Designing a minibinder for a DUF4156 domain-containing protein

A tryptophan ends the chain of the target, a DUF4156 domain-containing protein from Xanthomonadales, and offers its broad ring beside a patch of other aromatic side chains. A helical minibinder of 93 residues lies across this site. All structures here, and all verdicts on whether binding rises, falls or holds, are computed rather than measured.

Target: MRALIGLALVSVLLAGCSSKEDRAVESCSAEIARQFTDKTYEIDAADMRANVKPEGDDMLRVTSSITFDPGLPREVKQTFDCKVRVRDDAMEVISVQYIW

Starting binder: SEREEVIYLVELILKMLKQGLREHEERIERFPKHAKRYKKIKKKVEKLQEEVDKLIREGEDNIVETLRKIIEELKELHKELRELVDEVIPAEQ

The binder's first helix runs over target Phe36, Phe68, Val76, Tyr98 and Trp100, while its third follows the target's last strand toward Trp100. Every edit is to the binder, and each mutant is built from and compared with the current lead, initially the starting design.

Binder Met16, in the first helix, nestles among target Phe36, Phe68, Tyr98 and Trp100. How does Met16Phe affect complex formation?

Result: Complex formation is predicted to be strongly disfavoured. The ring keeps the same neighbours, but binder Glu5 loses target Pro73 and Arg74, and binder Leu9 loses target Val76. A bulky, rigid ring probably shifts the helix.

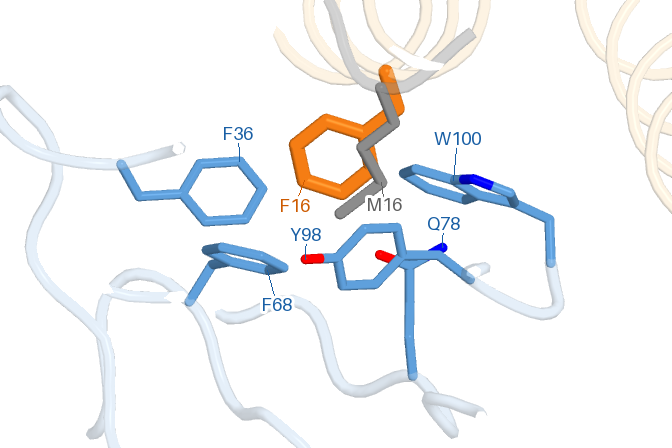
Met16Phe among target Phe36, Phe68, Tyr98 and Trp100, with the old side chain gray, the new one orange and target residues blue. Dashes in these pictures mark polar contacts in a single prediction; only those that persist from model to model count as bonds in the text.

Binder Leu12 rests on target Phe68 and Val76, and binder Arg82, in the third helix, on target Gln97 and Ile99. Does the Leu12Arg, Arg82His mutant lose affinity?

Result: Yes, predicted affinity falls. Both keep their partners, and they add hydrogen bonds to target Gln78 and Asp81 respectively. Placing a charge on a hydrophobic patch may cost more than those bonds return, though neither edit is tested alone.

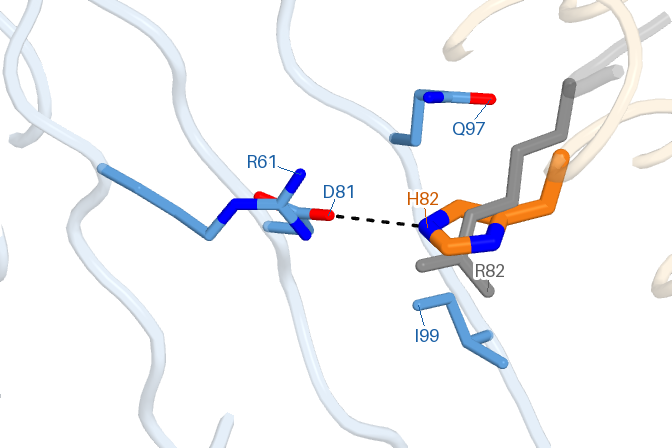
Arg82His beside target Asp81, Gln97 and Ile99.

Binder Glu23 forms a salt bridge with target Arg34 but also sits near the like charge of target Glu31. What does Glu23Ala do to affinity?

Result: It lowers predicted affinity. Alanine makes no lasting contact, which suggests that the salt bridge outweighs the repulsion.

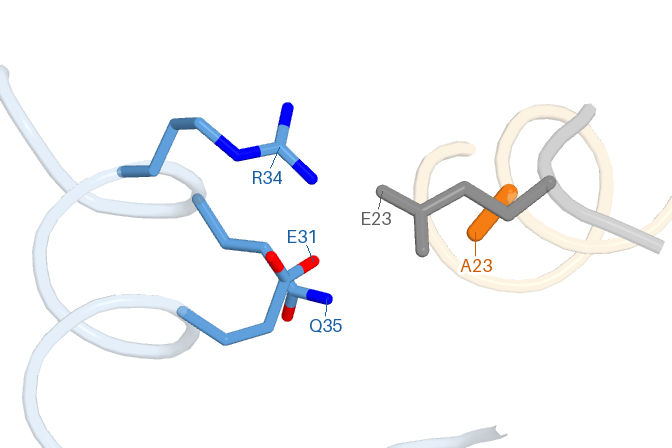
Glu23Ala near target Glu31, Arg34 and Gln35.

Binder Glu5 touches target Pro73 and Arg74, binder Tyr8 lies on target Arg74 and Val76 while hydrogen-bonding to Asp69, and binder Met16 occupies the aromatic patch. How does the complex fare with Glu5Ala, Tyr8Glu and Met16Glu?

Result: Its formation is predicted to be strongly disfavoured, and the binder cannot be placed reliably. Two carboxylates replacing largely hydrophobic side chains are a plausible cause, but there are no dependable contacts to check.

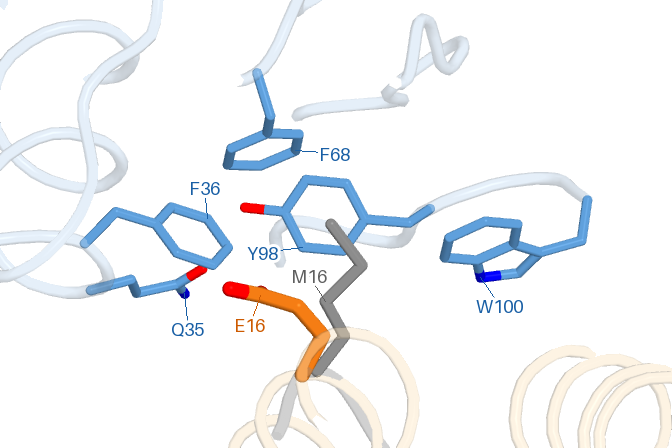
Met16Glu, laid onto the earlier design's pose, amid target Phe36, Phe68, Tyr98 and Trp100.

Binder His78 leans on and hydrogen-bonds to target Trp100, a helical turn from Arg82 on target Gln97 and Ile99. Is affinity lost with His78Trp and Arg82Tyr?

Result: Yes, the predicted loss is large. The new rings hydrogen-bond to the backbone of target Tyr98 and Val96, but binder Glu5 and Leu9 lose contacts. The added bulk may lever the first helix out of position.

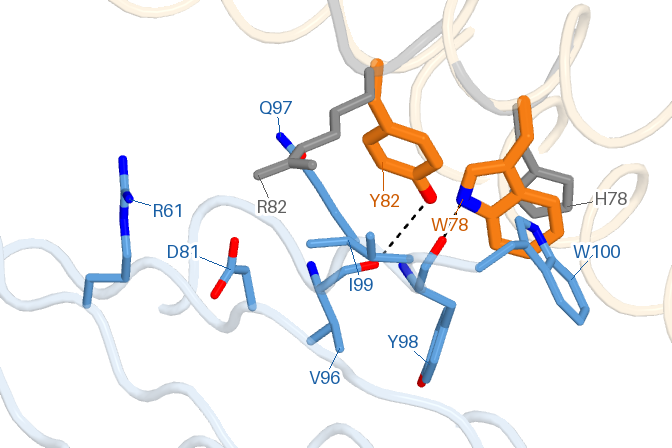
His78Trp and Arg82Tyr along target Val96, Gln97, Tyr98 and Trp100.

Binder Tyr8 rests on target Arg74 and Val76, with its hydroxyl bonded to Asp69. What does Tyr8Phe do to affinity?

Result: It raises predicted affinity, and this mutant becomes the current lead. The hydrogen bond goes, but the ring now reaches target Phe68 too. Without its hydroxyl, it apparently settles further into the hydrophobic patch.

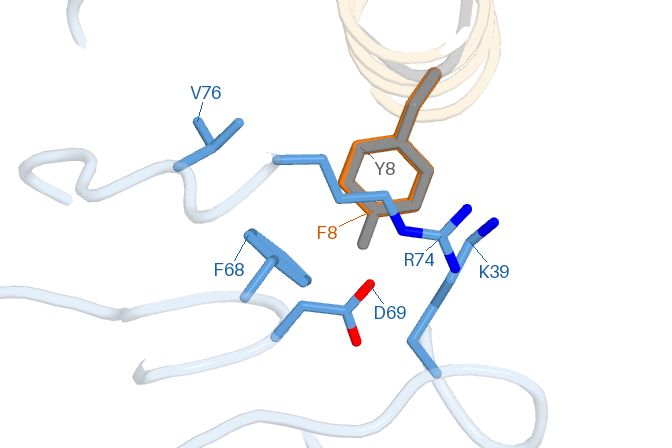
Tyr8Phe beside target Phe68, Asp69, Arg74 and Val76.

Binder Phe8 now spans target Phe68, Arg74 and Val76, while the binder's last residue, Gln93, only grazes target Asp58 and Arg85. What do Phe8Leu and Gln93Lys mean for complex formation?

Result: It is predicted to be strongly disfavoured. Leucine retains only target Arg74, and neighbouring binder Glu5 and Leu9 lose contacts. The lysine remains peripheral, so the missing ring is the likelier cause.

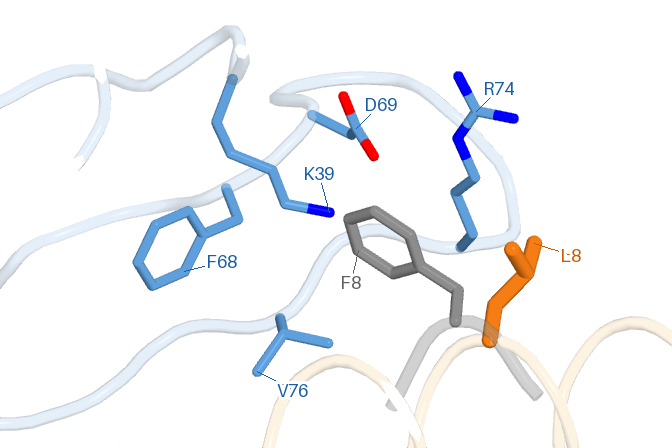
Phe8Leu near target Phe68, Arg74 and Val76.

Binder Lys75 and His78 both lie against target Trp100, the histidine also hydrogen-bonding to it. Does the Lys75His, His78Gln mutant lose affinity?

Result: Yes, affinity is predicted to drop. Both still touch the tryptophan, and the glutamine bonds to it and to the backbone of target Tyr98. Binder Met16 loses touch with Trp100, but the contacts offer no clear explanation.

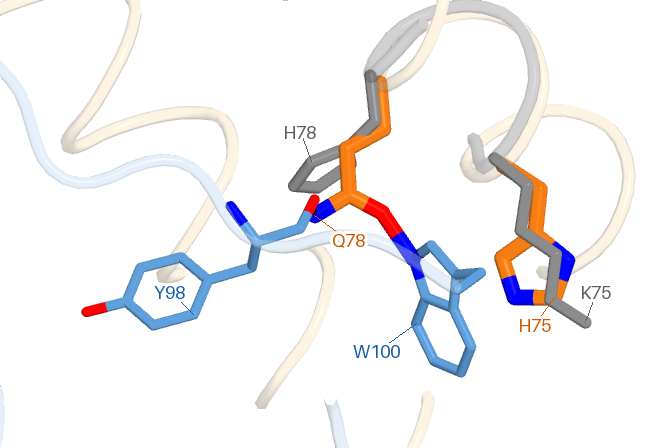
Lys75His and His78Gln around target Tyr98 and Trp100.

Binder Phe8 covers target Phe68, Arg74 and Val76, binder Glu23 pairs with target Arg34 and Gln35, and binder Arg82 meets target Gln97 and Ile99. What do Phe8Gln, Glu23Tyr and Arg82His do to affinity?

Result: They lower predicted affinity sharply. The glutamine keeps only target Arg74, the tyrosine trades the salt bridge for target Glu31, Ser95 and the Val93 backbone, and the histidine keeps the same partners. Losing the ring and the bridge may both matter.

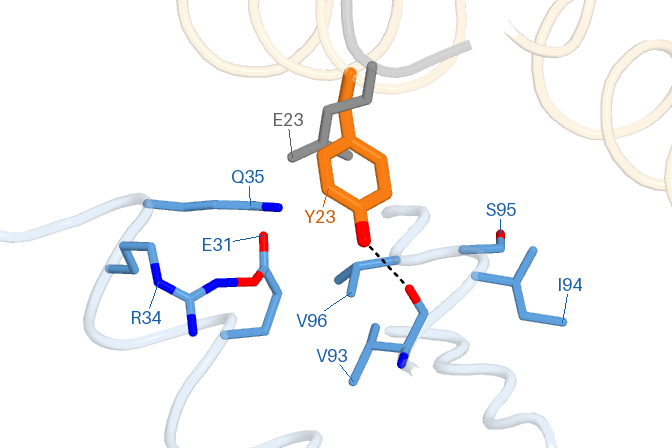
Glu23Tyr near target Glu31, Arg34, Val93 and Ser95.

Midway along the first helix, binder Lys15 touches target Phe36 and binder Gln19 touches target Gln35. How does complex formation respond to Lys15Gln and Gln19Ile?

Result: It is predicted to be favoured, and both edits enter the current lead. Gln15 keeps target Phe36 and hydrogen-bonds to Asp38, Lys39 and the Gln35 backbone, while Ile19 covers Gln35 and Phe36. Binder Phe8 also gains target Lys39 and Asp69. A neutral amide may suit this loop of mixed charges, and isoleucine the adjacent ring, but their shares cannot be separated.

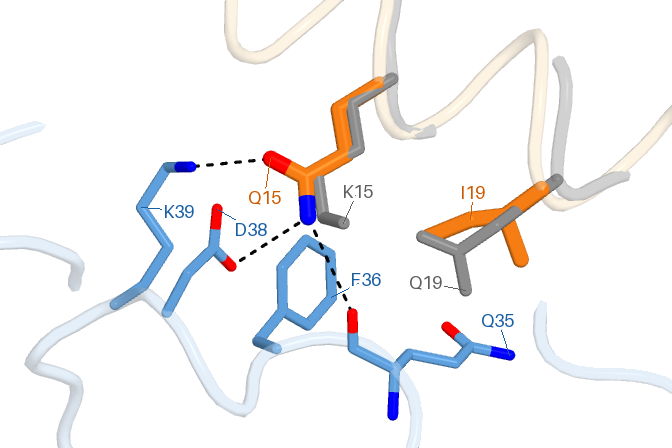
Lys15Gln and Gln19Ile against target Gln35, Phe36, Asp38 and Lys39.

Binder Ile13 touches target Trp100, and binder Asp86 forms a salt bridge with target Lys83 and a hydrogen bond with Gln97. Do Ile13Gln and Asp86Glu cost affinity?

Result: No, predicted affinity is about the same, and the current lead stands. Both keep their partners, probably explaining the tolerance, although the longer acid approaches the like charge of target Glu55.

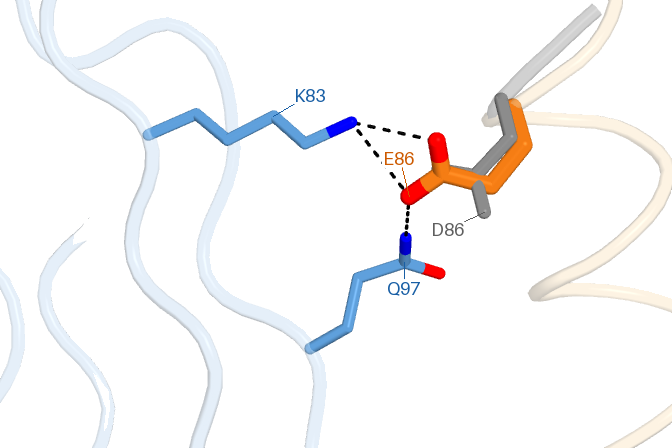
Asp86Glu beside target Lys83 and Gln97.

Binder Ile13 therefore still sits against target Trp100. What does Ile13Gln alone do to affinity?

Result: Nothing meaningful; predicted affinity holds steady, and the edit is not adopted here. Glutamine stays on the ring and hydrogen-bonds to target Gln78 and Trp100, perhaps only repaying the cost of shedding its water.

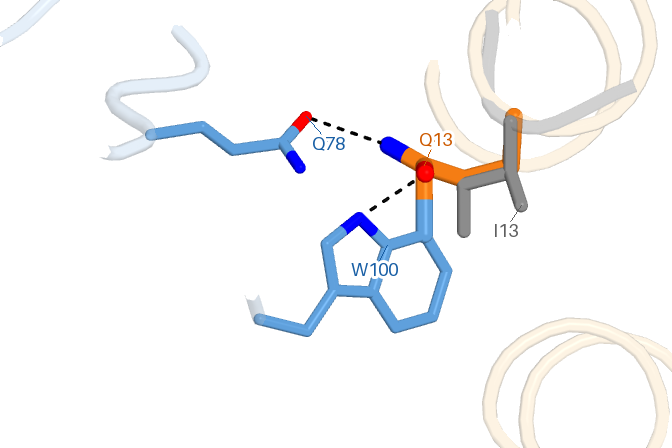
Ile13Gln beside target Gln78 and Trp100.

Binder Glu5 meets target Pro73 and Arg74, binder Phe8 sits among target Lys39, Phe68, Asp69, Arg74 and Val76, and binder His24 touches target Ser95. How does the complex fare with Glu5Phe, Phe8Arg and His24Tyr?

Result: Its formation is predicted to be strongly disfavoured. Phe5 reaches target Val76 and Tyr24 bonds to the target Val96 backbone. Arg8 bridges to target Asp69 but loses Phe68 and Val76 and lies near the positive Lys39 and Arg74, a probable mismatch.

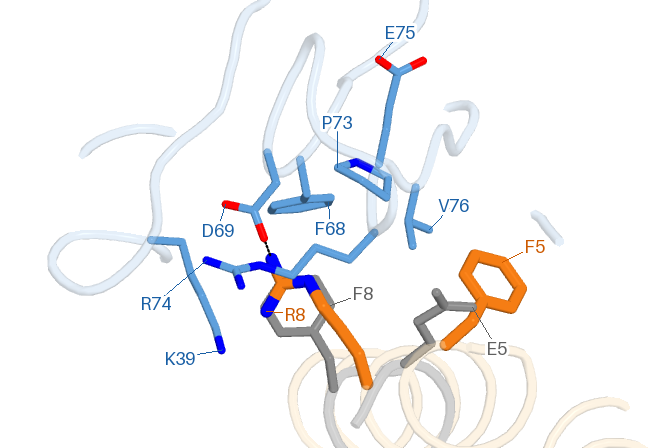
Glu5Phe and Phe8Arg near target Lys39, Asp69, Arg74 and Val76.

Binder Ile13 touches target Trp100, binder Met16 lies in the aromatic patch, and binder Glu29 has no lasting target contact. Does the Ile13Gln, Met16Ile, Glu29Leu mutant lose affinity?

Result: No, it is predicted to gain affinity, and all three edits join the current lead. Gln13 bonds to target Gln78, Ile16 touches just target Phe36 and Tyr98, and Leu29 stays clear of the target. Binder Ile71 and Leu74 gain target Trp100 and binder His24 bonds to target Ser95, while binder Arg82 loses its contacts and Asp86 its salt bridge. A compact residue 16 may let the helices reseat. Since Ile13Gln alone was neutral, the gain probably needs at least one of the other edits.

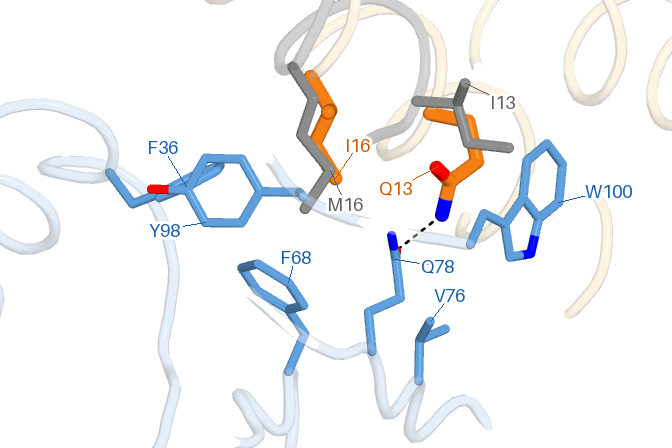
Met16Ile and Ile13Gln among target Phe36, Gln78, Tyr98 and Trp100.

Binder Phe8 fills its niche by target Phe68 and Val76, binder Gln13 meets target Gln78 and Trp100, and binder Val85 touches target Gln97. What do Phe8Trp, Gln13Ile and Val85His do to affinity?

Result: They lower predicted affinity greatly. Trp8 misses target Phe68 and Val76, Ile13 cannot bond to Gln78, and His85 only brushes Gln97. The double ring may be too large for the niche, though it is not tested alone.

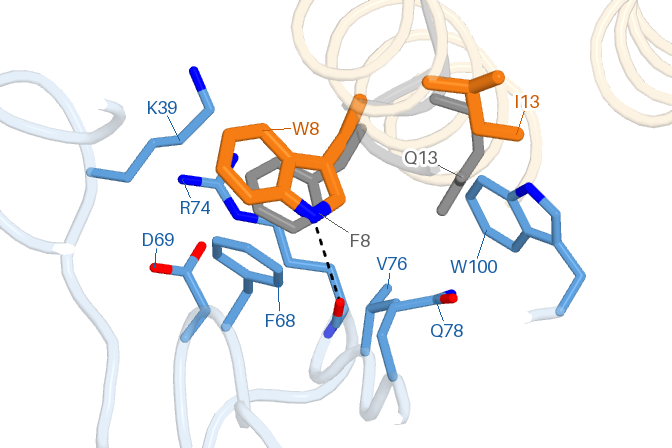
Phe8Trp and Gln13Ile with target Phe68, Val76, Gln78 and Trp100.

Binder Glu5 lies on target Pro73 and Arg74, binder Leu81 skims target Gln97, and binder Ala91, in the tail, touches target Met59. How do Glu5Phe, Leu81Gly and Ala91Trp affect complex formation?

Result: It is predicted to be disfavoured. Phe5 keeps only target Arg74, Gly81 has no stable contact, and Trp91 adds target Glu55. Glycine may weaken the third helix, something the contacts cannot show.

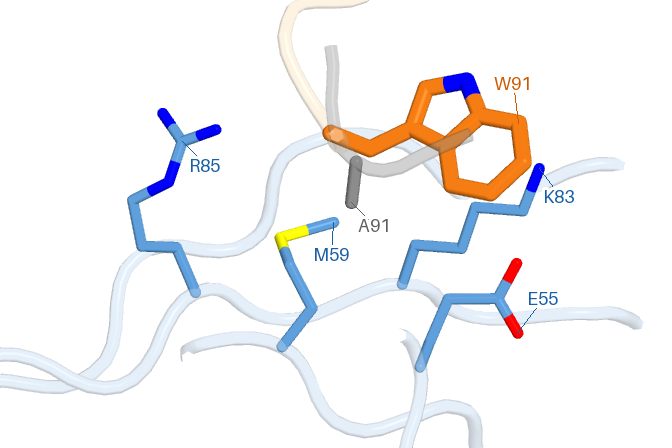
Ala91Trp beside target Glu55 and Met59.

Binder Phe8 reaches target Phe68, binder Gln15 bonds to target Asp38 and Lys39, and binder Ile16 touches target Phe36 and Tyr98. Is affinity lost with Phe8Tyr, Gln15Phe and Ile16Met?

Result: Yes, a large loss is predicted. Tyr8 regains its bond to target Asp69 but loses Phe68, Phe15 cannot hydrogen-bond to the loop, and Met16 spreads to target Phe68 and Gln78. Each edit alters a position from an earlier gain, so all may contribute.

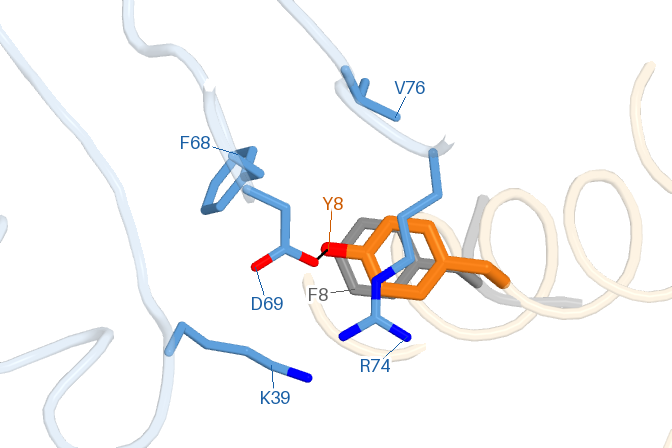
Phe8Tyr beside target Phe68, Asp69, Arg74 and Val76.

Binder Phe8 still stretches from target Lys39 to Val76, and binder Gln13 bonds to target Gln78 beside Trp100. What do Phe8Ala and Gln13Leu do to affinity?

Result: They lower predicted affinity steeply. Alanine touches only target Arg74, leucine keeps only Trp100, and binder Gln15 loses its bonds to the loop. Position 13 tolerated an earlier swap, so the emptied niche is the stronger suspect.

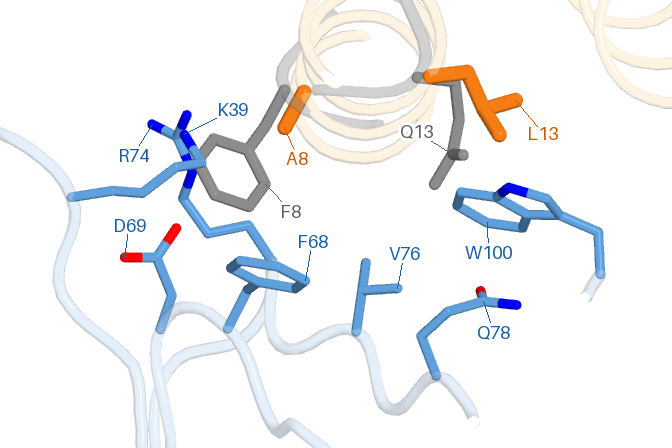
Phe8Ala and Gln13Leu with target Phe68, Arg74, Gln78 and Trp100.

The best design overall carries Tyr8Phe, Ile13Gln, Lys15Gln, Met16Ile, Gln19Ile and Glu29Leu. It is predicted to bind far better than the starting design, with a confidently modelled interface.

Final binder: SEREEVIFLVELQLQILKIGLREHEERILRFPKHAKRYKKIKKKVEKLQEEVDKLIREGEDNIVETLRKIIEELKELHKELRELVDEVIPAEQ

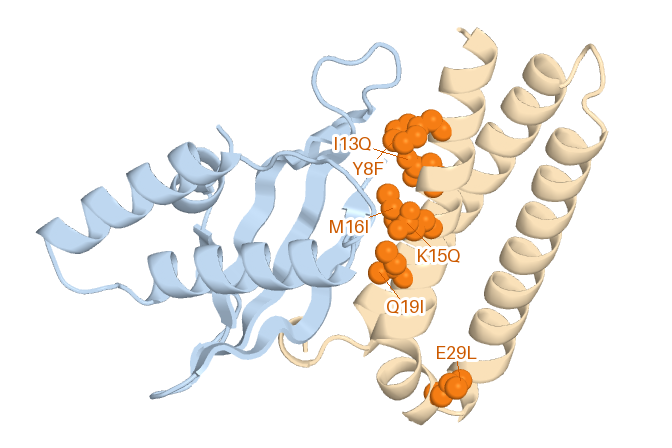
The final complex, with the target pale blue, the binder pale orange and side chains that differ from the start as orange spheres.

What does this target want? The predictions favor phenylalanine at binder position 8, reaching target Phe68 and Val76, with leucines at 9 and 12 alongside. It beats tyrosine directly, and every mutant replacing it fares far worse, although each carries other edits. They also favor a compact hydrophobic residue at 16, glutamine at 15 for the target's Asp38 and Lys39 loop, and isoleucine at 19 over target Phe36, all judged in combination. An acid at 23 should face target Arg34, while position 13 accepts isoleucine or glutamine. Target Trp100 is best left surrounded by binder positions 9, 13, 71, 74, 75 and 78.

The predictions argue against phenylalanine at 16 and, less directly, against charges on the hydrophobic patch, large rings at 78 and 82 together, and glycine in the third helix. Several losing mutants gain hydrogen bonds, so an extra bond appears to be poor payment for unseating the first helix.